Antibody Fv Against a Bifunctional Nuclease Family Protein: Worked Problems in Interface Design

The target is a bifunctional nuclease family protein from an Elusimicrobiota bacterium; the sequence shown may be one domain of it.

Target sequence: MKEILVKIYSIASSLTESIIFLDEVDGIRILPIWIGPFEAQSIAIKMSGYVSPRPMTHDLLYRVIRDIGARVTKVLISGISENTYFSKIYISYNDNKTIEIDSRPSDAIALSVRSGSPIYISEDVFEHSQVLAKPISDEEIKTFKEKLKNLTPKDIIGDNPPKKEKEGKDEQETDN

The binder is an antibody Fv, a heavy chain (H:) paired with a light chain (L:), and it is the first baseline.

Starting binder, heavy then light chain: VH: EVQLQQSGPELVKPGASVKMSCKASGYTFTDYSIHWVKQKPGQGLEWIGYIYPGNGSTKYNEKFKGKATLTSDKSSSTAYMELSSLTSEDSAVYYCARRSSLDYWGQGTLVTVSA VL: DIVMTQSPATLSVTPGDRVSLSCRASQSTLLPVHWYRQKSHESPRLLIKYNSALESGIPSRFSGSGSGSDFTLSINSVEPEDVGVYYCQNKYGGKLTFGSGTKLEIK

Modelled complex:
Amino acid sequence: MKEILVKIYSIASSLTESIIFLDEVDGIRILPIWIGPFEAQSIAIKMSGYVSPRPMTHDLLYRVIRDIGARVTKVLISGISENTYFSKIYISYNDNKTIEIDSRPSDAIALSVRSGSPIYISEDVFEHSQVLAKPISDEEIKTFKEKLKNLTPKDIIGDNPPKKEKEGKDEQETDN
Amino acid sequence: EVQLQQSGPELVKPGASVKMSCKASGYTFTDYSIHWVKQKPGQGLEWIGYIYPGNGSTKYNEKFKGKATLTSDKSSSTAYMELSSLTSEDSAVYYCARRSSLDYWGQGTLVTVSA
Amino acid sequence: DIVMTQSPATLSVTPGDRVSLSCRASQSTLLPVHWYRQKSHESPRLLIKYNSALESGIPSRFSGSGSGSDFTLSINSVEPEDVGVYYCQNKYGGKLTFGSGTKLEIK
């Protein structure tokens, strides 16, 4: 299986939903993934350099891994099925032992930004997903945000919201 | 160096089935998807579907569900397409190509459905 | 579903001309297109991927641009070997859709 190194390109948020854009480091592809707004905030806070007075949940998760003598070696967005993304957190411990932990992409990425571990996407995921090309202009980002008002995660990426109708519902605009 | 070698032309009767092959070389077969594309004589290109040999996953154009079946064999680095219940509308050249960008193409397999 | 419409259907040119081939998606998206040339009796060949990235081994006279719903393939100075049919392709909803094609001819 081919694994593609990516980095965080940007995060677009609304009150109820967020999208993280993952940028292929040695290429031109960008993968948008729907994530929860709390997880998006957790990622954004860490990337901004802000240090909270008390550890947030993802800070605590990282501290537990570190303090038991383990290390996050990479995270992989490993699959997509019926608009749900799957990821794995790779943890090494006890000299060369490695475990894979199933995770949502949002939690895996939140851990990656804290541990400094690389983020990979499998080629399979790119093939099964809606893929954008870089560079993305500010105008194109605005266009995608307008479509955000009218899309469900099932239309683009792997979040299966319960039977939410697209028409006639309260929609929230992102203030980003 | 990347090559997709397709099987030779087929002359078949209506109602029969045909299975064609696409042998990949010059790259790791399980790394990338194989897409199939139809082209009727003098006409444009129509996407049939893909198979990802790494895990066997497939996706089909709705028009070809029930018509085309995509499989692969990792040990021979070969993708297959079977077309069933053939009619004159199935007479075409069928291409295999690698990845959704279709960066490498086979030479095509001509299928002629004739009474 | 997306329909990809190419224009003109046929373009007759003289070697050395600068030409532009148009591809329009039926709805505006951020999703990119790829461009192929098919010479007579040959399989298609990828020229431009992801709107503007030139594929390895393709002459620099080819370029691509555009976004949203409007995409363009440009040939700076047409050469006789550029004769063929040009297709655009887009992936939307996991499906690949080809444009109708533009036939490039030499006068």

Residues are counted sequentially along each chain, not by an antibody numbering scheme. The structures are computer models, and every verdict on binding is likewise computed, from how a structure prediction model rates the interface; nothing here is measured.

How does the starting design sit? In the model, both chains cover an acidic stretch of the target around Glu123 to Glu127 and the loop that follows it. On the heavy chain, H:Ser33, H:His35 and H:Ser100 hydrogen-bond to target Glu127, H:Arg99 forms a salt bridge with target Glu123, and H:Tyr50 meets target His128. On the light chain, L:Tyr50 lies against target Ile28, Arg29 and Ala133, L:Leu30 against target Phe144, and the side chain of L:Lys91 hydrogen-bonds to the target backbone at Phe126, Glu127 and Ser129.

1. Problem: L:Ser52, in CDR-L2, has no lasting contact with the target. Is binding to the target enhanced by the L:S52R candidate? Solution: No, predicted binding is essentially unaltered, and the baseline stays as it is. The new arginine only grazes target Pro135, while H:Ser33 loses its packing on target Glu127 and H:His35 its hydrogen bond there. Perhaps the long side chain finds too little here to outweigh those losses.

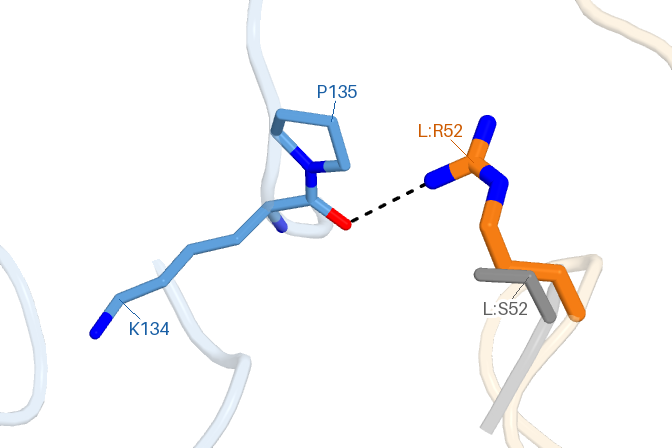
Close-up of L:S52R with target residues Lys134 and Pro135; the old side chain is gray, the new one orange and the target blue. In every panel, a dashed line is a polar contact in that particular model; the text counts only contacts that most of the models share.

2. Problem: L:Leu30, in CDR-L1, packs against target Phe144. Would L:L30Y be considered an affinity-maturing change? Solution: Yes, it is predicted to mature affinity, and L:Tyr30 joins the baseline. The tyrosine still packs on target Phe144. A likely reason is that a broad aromatic ring suits an aromatic neighbor better than leucine does.

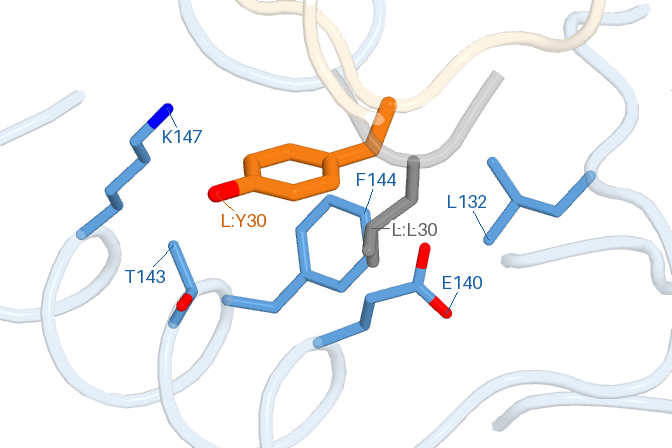
Close-up of L:L30Y with target residues Leu132, Glu140, Thr143, Phe144 and Lys147.

3. Problem: H:Ser101, in CDR-H3, makes no steady contact with the target. If we swap in the H:S101Y candidate, does the binder hold onto the target any differently? Solution: Yes, it is predicted to lose some hold, so the baseline keeps its serine. The tyrosine finds no steady contact either, and the neighboring H:Ser100 gives up its side-chain hydrogen bond to target Glu127. The added bulk may disturb that neighbor in this arrangement.

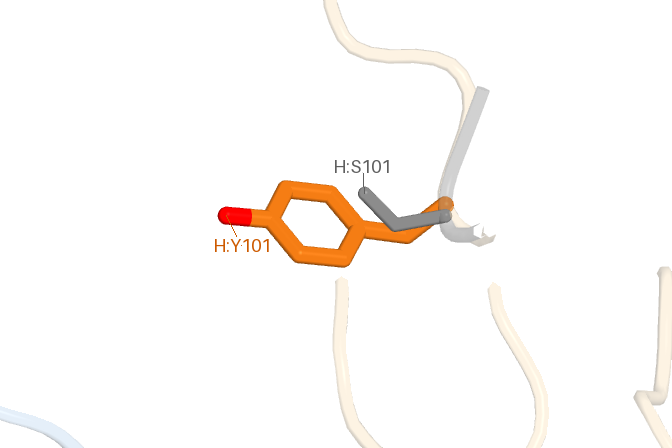
Close-up of H:S101Y, with no target residue close enough to be drawn.

4. Problem: L:Thr29, in CDR-L1, just brushes target Ile156. Would L:T29M disrupt binding to the target? Solution: No, it is predicted to enhance binding, and L:Met29 is carried forward. The methionine lightly touches target Leu132, Phe144, Lys147 and Leu151. Its longer, greasier side chain probably suits this partly hydrophobic surface, though each contact is slight.

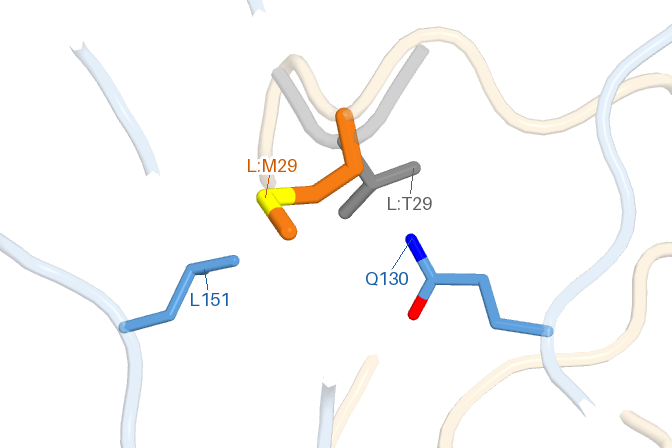
Close-up of L:T29M with target residues Gln130 and Leu151.

5. Problem: H:Thr30, in CDR-H1, lightly touches target Met1. Does H:T30F impair binding of this binder to the target? Solution: Yes, binding is predicted to be impaired, and the substitution is dropped. The phenylalanine makes the same light touch on target Met1, so the contacts do not explain the decline.

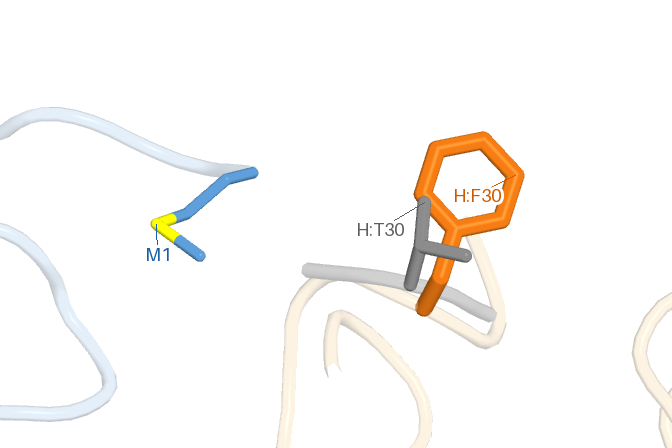
Close-up of H:T30F with target residue Met1.

6. Problem: L:Tyr50, in CDR-L2, packs on target Ile28, Arg29 and Ala133. Is the L:Y50Q candidate predicted to be the better binder here? Solution: No, it is predicted to be far worse, and the tyrosine stays. Glutamine keeps only the packing on target Ile28. New backbone hydrogen bonds from L:Lys91 and L:Gly93 to target Gln130 do not make up for this. The loss of the aromatic ring is the likely cause.

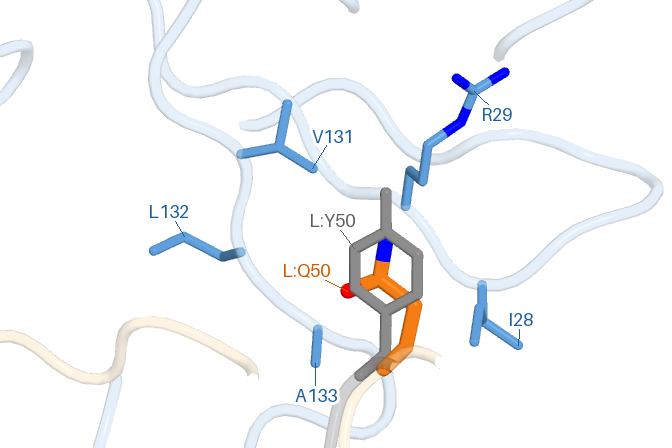
Close-up of L:Y50Q with target residues Ile28, Arg29, Val131, Leu132 and Ala133.

7. Problem: H:Arg99, in CDR-H3, forms a salt bridge with target Glu123 but also lies near the like-charged target Arg29. Is binding to the target enhanced by the H:R99N candidate? Solution: No, predicted binding is greatly diminished, and the baseline keeps its arginine. Asparagine hydrogen-bonds to target Glu123, and small gains appear elsewhere, including a hydrogen bond from H:Tyr32 to target Lys2. In this placement, a neutral side chain is probably a poorer partner for the glutamate than a positive one.

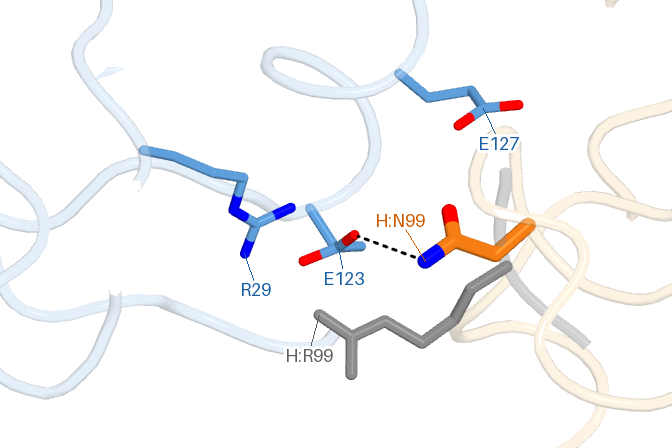
Close-up of H:R99N with target residues Arg29, Glu123 and Glu127.

8. Problem: This candidate combines H:N55K, H:R99S, H:S100E and L:Y30D. In the baseline, H:Asn55 (CDR-H2) hydrogen-bonds to target Asp124 and packs on Met1; H:Arg99 pairs with target Glu123; H:Ser100 hydrogen-bonds to target Glu127 through both backbone and side chain; and L:Tyr30 packs on target Glu140 and Thr143. Would the set be considered an affinity-maturing change? Solution: No, it is predicted to erode affinity severely, and none of it is kept. The binder shifts on the target. H:Lys55 gains a salt bridge with target Asp124, but H:Ser99 only skims Glu127, H:Glu100 keeps just the backbone bond, and L:Asp30 moves to target Lys147. Placing a glutamate beside target Glu127 looks unfavorable, but the set cannot show which substitution does the harm.

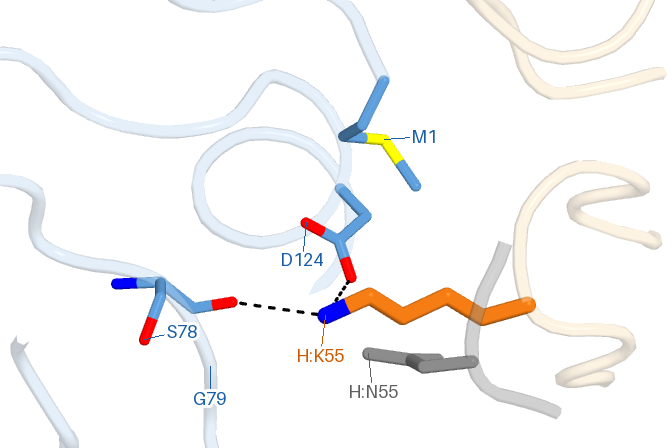
Close-up of H:N55K with target residues Met1, Ser78, Gly79 and Asp124.

9. Problem: L:Tyr92, in CDR-L3, hydrogen-bonds to target Asp155. If we swap in the L:Y92N candidate, does the binder hold onto the target any differently? Solution: Not really; the prediction is about the same, and the baseline is unchanged. Asparagine hydrogen-bonds to target Gln130 instead. One polar contact seems to stand in for another.

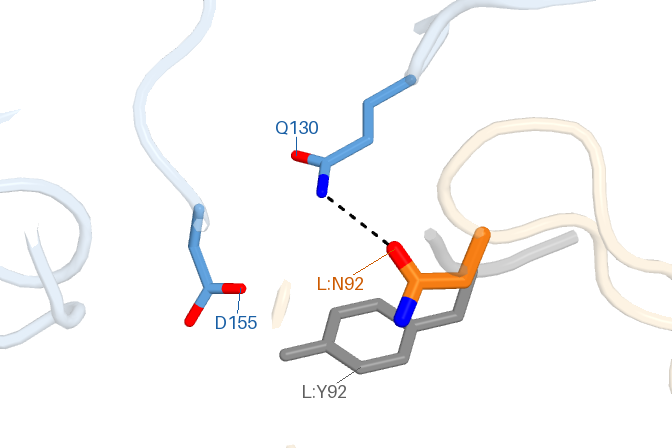
Close-up of L:Y92N with target residues Gln130 and Asp155.

10. Problem: Four light-chain substitutions arrive together: L:S28Y, L:K49Y, L:A53V and L:Y92R. In the baseline, the backbone of L:Ser28 hydrogen-bonds to target Lys147, L:Lys49 (framework) and L:Ala53 (CDR-L2) each lightly touch target Ile28, and L:Tyr92 hydrogen-bonds to target Asp155. Would the set disrupt binding to the target? Solution: Yes, binding is predicted to be disrupted, and the baseline stands. L:Arg92 gains a salt bridge with target Asp155, but L:Tyr28 and L:Tyr49 have no steady contact and L:Val53 still only touches Ile28. The lost bond to target Lys147 may contribute, though the blame cannot be divided among the four.

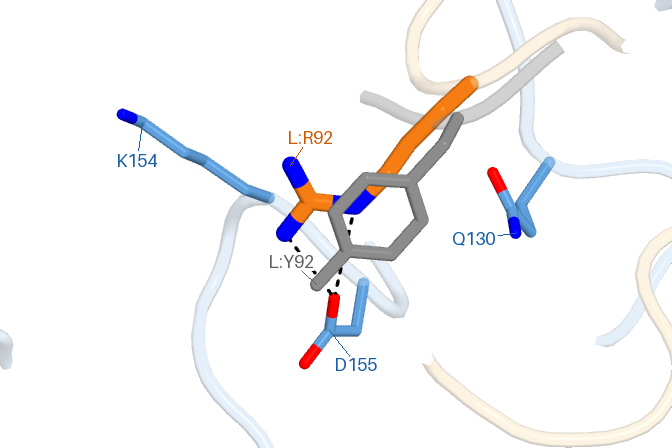
Close-up of L:Y92R with target residues Gln130, Lys154 and Asp155.

11. Problem: Another set of four combines H:S33D, H:R99S, H:S101Y and L:S52R. H:Ser33 (CDR-H1) packs on and hydrogen-bonds to target Glu127, H:Arg99 pairs with target Glu123, and H:Ser101 and L:Ser52 have no steady contact. Does the set impair binding of this binder to the target? Solution: No, it is predicted to improve binding, and all four enter the baseline. The binder settles differently. L:Arg52 now forms a salt bridge with target Glu140, hydrogen-bonds to the backbone of Lys134 and packs on Ile28 and Ile136. H:Asp33 hydrogen-bonds to target His128, despite lying near the like-charged Glu127 and Asp159, and H:Tyr50 reaches Asp159. H:Ser99 and H:Tyr101 make only faint contacts. The arginine's new charge pairing is a plausible help, but the gain belongs to the set.

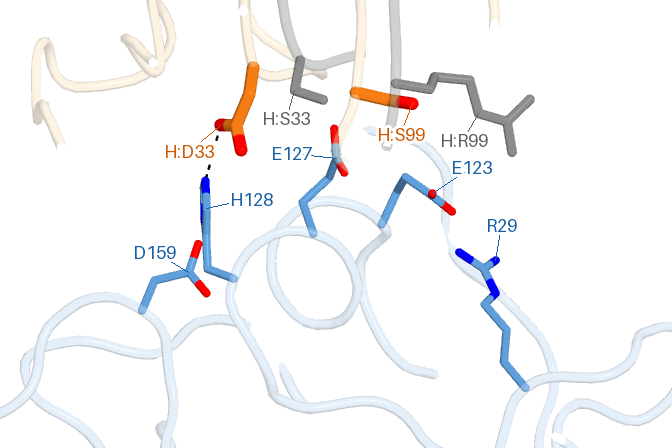
Close-up of H:S33D and H:R99S with target residues Arg29, Glu123, Glu127, His128 and Asp159.

12. Problem: L:Gly94, in CDR-L3, lightly touches target Gly158 and Asp159. Is the L:G94D candidate predicted to be the better binder here? Solution: No, it is predicted to be worse, and the glycine remains. The aspartate has no steady contact, and H:Tyr50 loses both its hydrogen bond to and its packing on target Asp159. Adding a negative charge close to that aspartate probably causes repulsion.

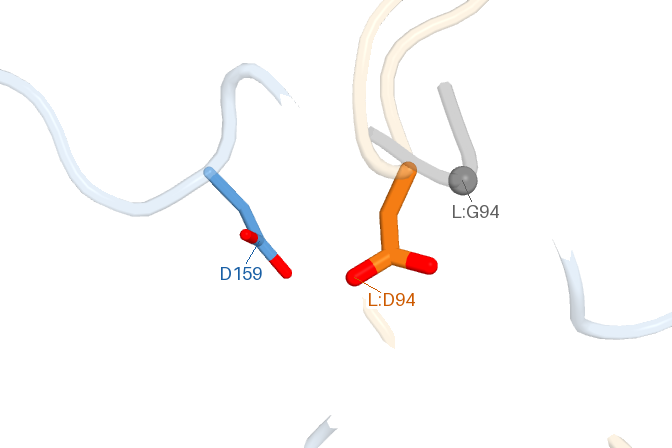
Close-up of L:G94D with target residue Asp159.

13. Problem: L:Tyr50 now packs on target Ile28, Arg29 and Val131. Is binding to the target enhanced by the L:Y50I candidate? Solution: No, predicted binding is greatly diminished, and the tyrosine stays again. Isoleucine still packs on target Ile28 and Arg29, and on Ala133, while H:Asp31 loses its packing on target Met1. Since greasy isoleucine and polar glutamine both fail in prediction, the aromatic ring itself seems to matter.

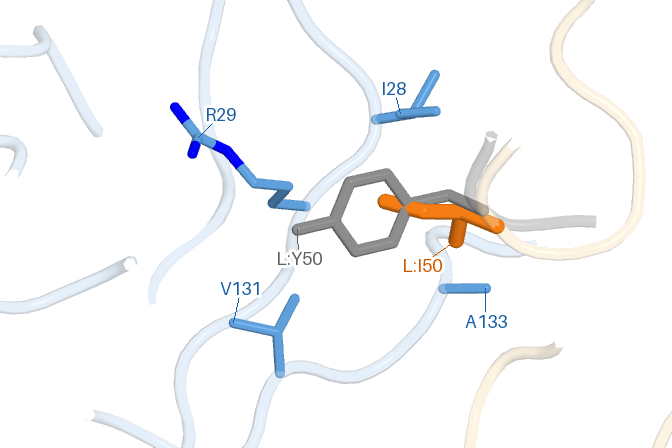
Close-up of L:Y50I with target residues Ile28, Arg29, Val131 and Ala133.

14. Problem: L:Met29, gained earlier, lightly touches target Asp155 in the present arrangement. Would L:M29A be considered an affinity-maturing change? Solution: No, it is predicted to erode affinity, and the methionine is retained. Alanine touches nothing steadily, the binder shifts, and H:Asp33 and H:Tyr50 lose hydrogen bonds to target Glu127 and Asp159 respectively. The shorter side chain probably leaves this edge poorly filled.

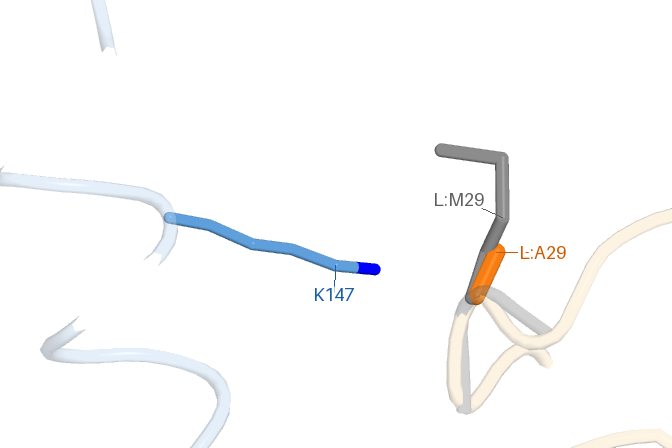
Close-up of L:M29A, the old binder laid onto the new pose, with target residue Lys147.

15. Problem: L:Lys91, in CDR-L3, forms a salt bridge with target Asp159, and its side chain also hydrogen-bonds to the backbone of target Glu127 and Ser129. Its own backbone bonds to Gln130. If we swap in the L:K91D candidate, does the binder hold onto the target any differently? Solution: Yes, it is predicted to lose hold by a wide margin, and the baseline keeps its lysine. The model no longer settles on a trustworthy placement, so no new contacts can be read. Reversing the charge opposite target Asp159 is the likely reason.

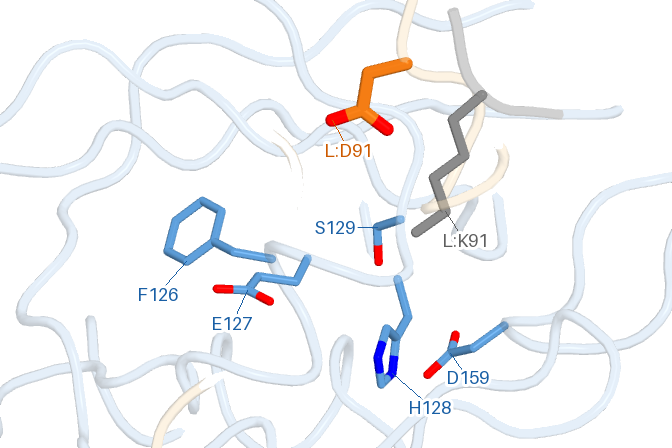
Close-up of L:K91D with target residues Phe126, Glu127, His128, Ser129 and Asp159.

16. Problem: H:Tyr52, in CDR-H2, packs on target His128. Would H:Y52G disrupt binding to the target? Solution: Yes, binding is predicted to be disrupted, and the substitution is rejected. Glycine makes no steady contact, and the backbone bond from L:Gly93 to target Gln130 also goes. Losing the large aromatic side chain probably leaves target His128 less well covered.

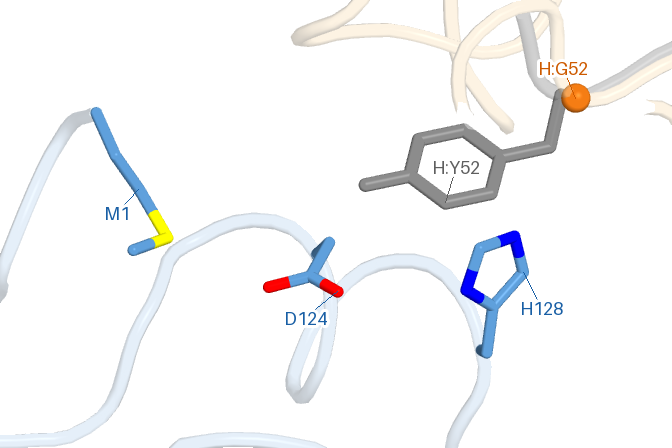
Close-up of H:Y52G with target residues Met1, Asp124 and His128.

17. Problem: L:Arg52 holds target Glu140 by a salt bridge, hydrogen-bonds to the backbone of Lys134 and packs on Ile28 and Ile136. Does L:R52N impair binding of this binder to the target? Solution: Yes, binding is predicted to be badly impaired, and the arginine stays. Asparagine only skims target Lys134 and Pro135, and H:Tyr50 loses its contacts with Asp159. The shorter, neutral side chain cannot replace the charge pairing.

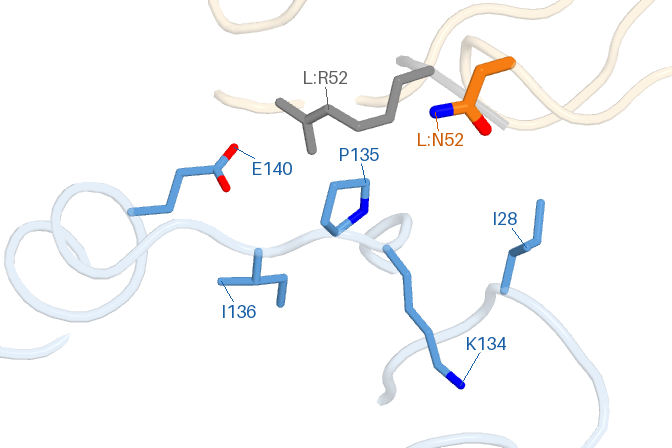
Close-up of L:R52N with target residues Ile28, Lys134, Pro135, Ile136 and Glu140.

Which design is best overall? It is the baseline set by candidate 11, carrying H:S33D, H:R99S, H:S101Y, L:T29M, L:L30Y and L:S52R, and it is predicted to bind far better than the start.

Final binder, heavy then light chain: VH: EVQLQQSGPELVKPGASVKMSCKASGYTFTDYDIHWVKQKPGQGLEWIGYIYPGNGSTKYNEKFKGKATLTSDKSSSTAYMELSSLTSEDSAVYYCARSSYLDYWGQGTLVTVSA VL: DIVMTQSPATLSVTPGDRVSLSCRASQSMYLPVHWYRQKSHESPRLLIKYNRALESGIPSRFSGSGSGSDFTLSINSVEPEDVGVYYCQNKYGGKLTFGSGTKLEIK

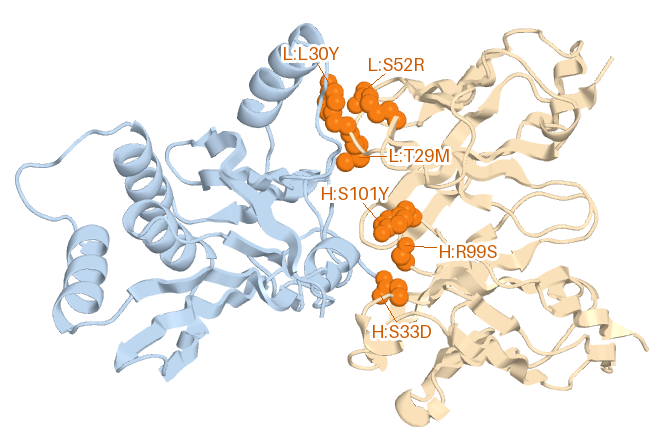
The whole final complex, with the target pale blue, the binder pale orange and the side chains that differ from the start as orange spheres.

What does this target want from a binder? The predictions favor a light chain that does much of the holding. Position L:50 calls for tyrosine against target Ile28 and Arg29, since neither glutamine nor isoleucine substitutes for it. L:91 calls for a positive lysine facing Asp159. L:52 calls for arginine reaching Glu140, but only in the later arrangement; in the first, it changes almost nothing. L:30 favors an aromatic ring over leucine, and L:29 favors methionine over threonine or alanine. L:92 tolerates a change from tyrosine to asparagine.

On the heavy chain, H:52 favors a tyrosine over target His128. H:Asp33, H:Ser99 and H:Tyr101 are supported only as a set with L:Arg52. H:Arg99 matters in the first arrangement, yet serine is accepted there within that set, and H:S101Y alone is unfavorable.

What should be avoided? The predictions speak against acids at L:91 and L:94, near target Asp159, and against phenylalanine at H:30, for reasons the contacts do not reveal. Acids are not ruled out everywhere, since H:Asp33 sits within the best design. Glutamate at H:100 remains doubtful, having been tried only in a failing group.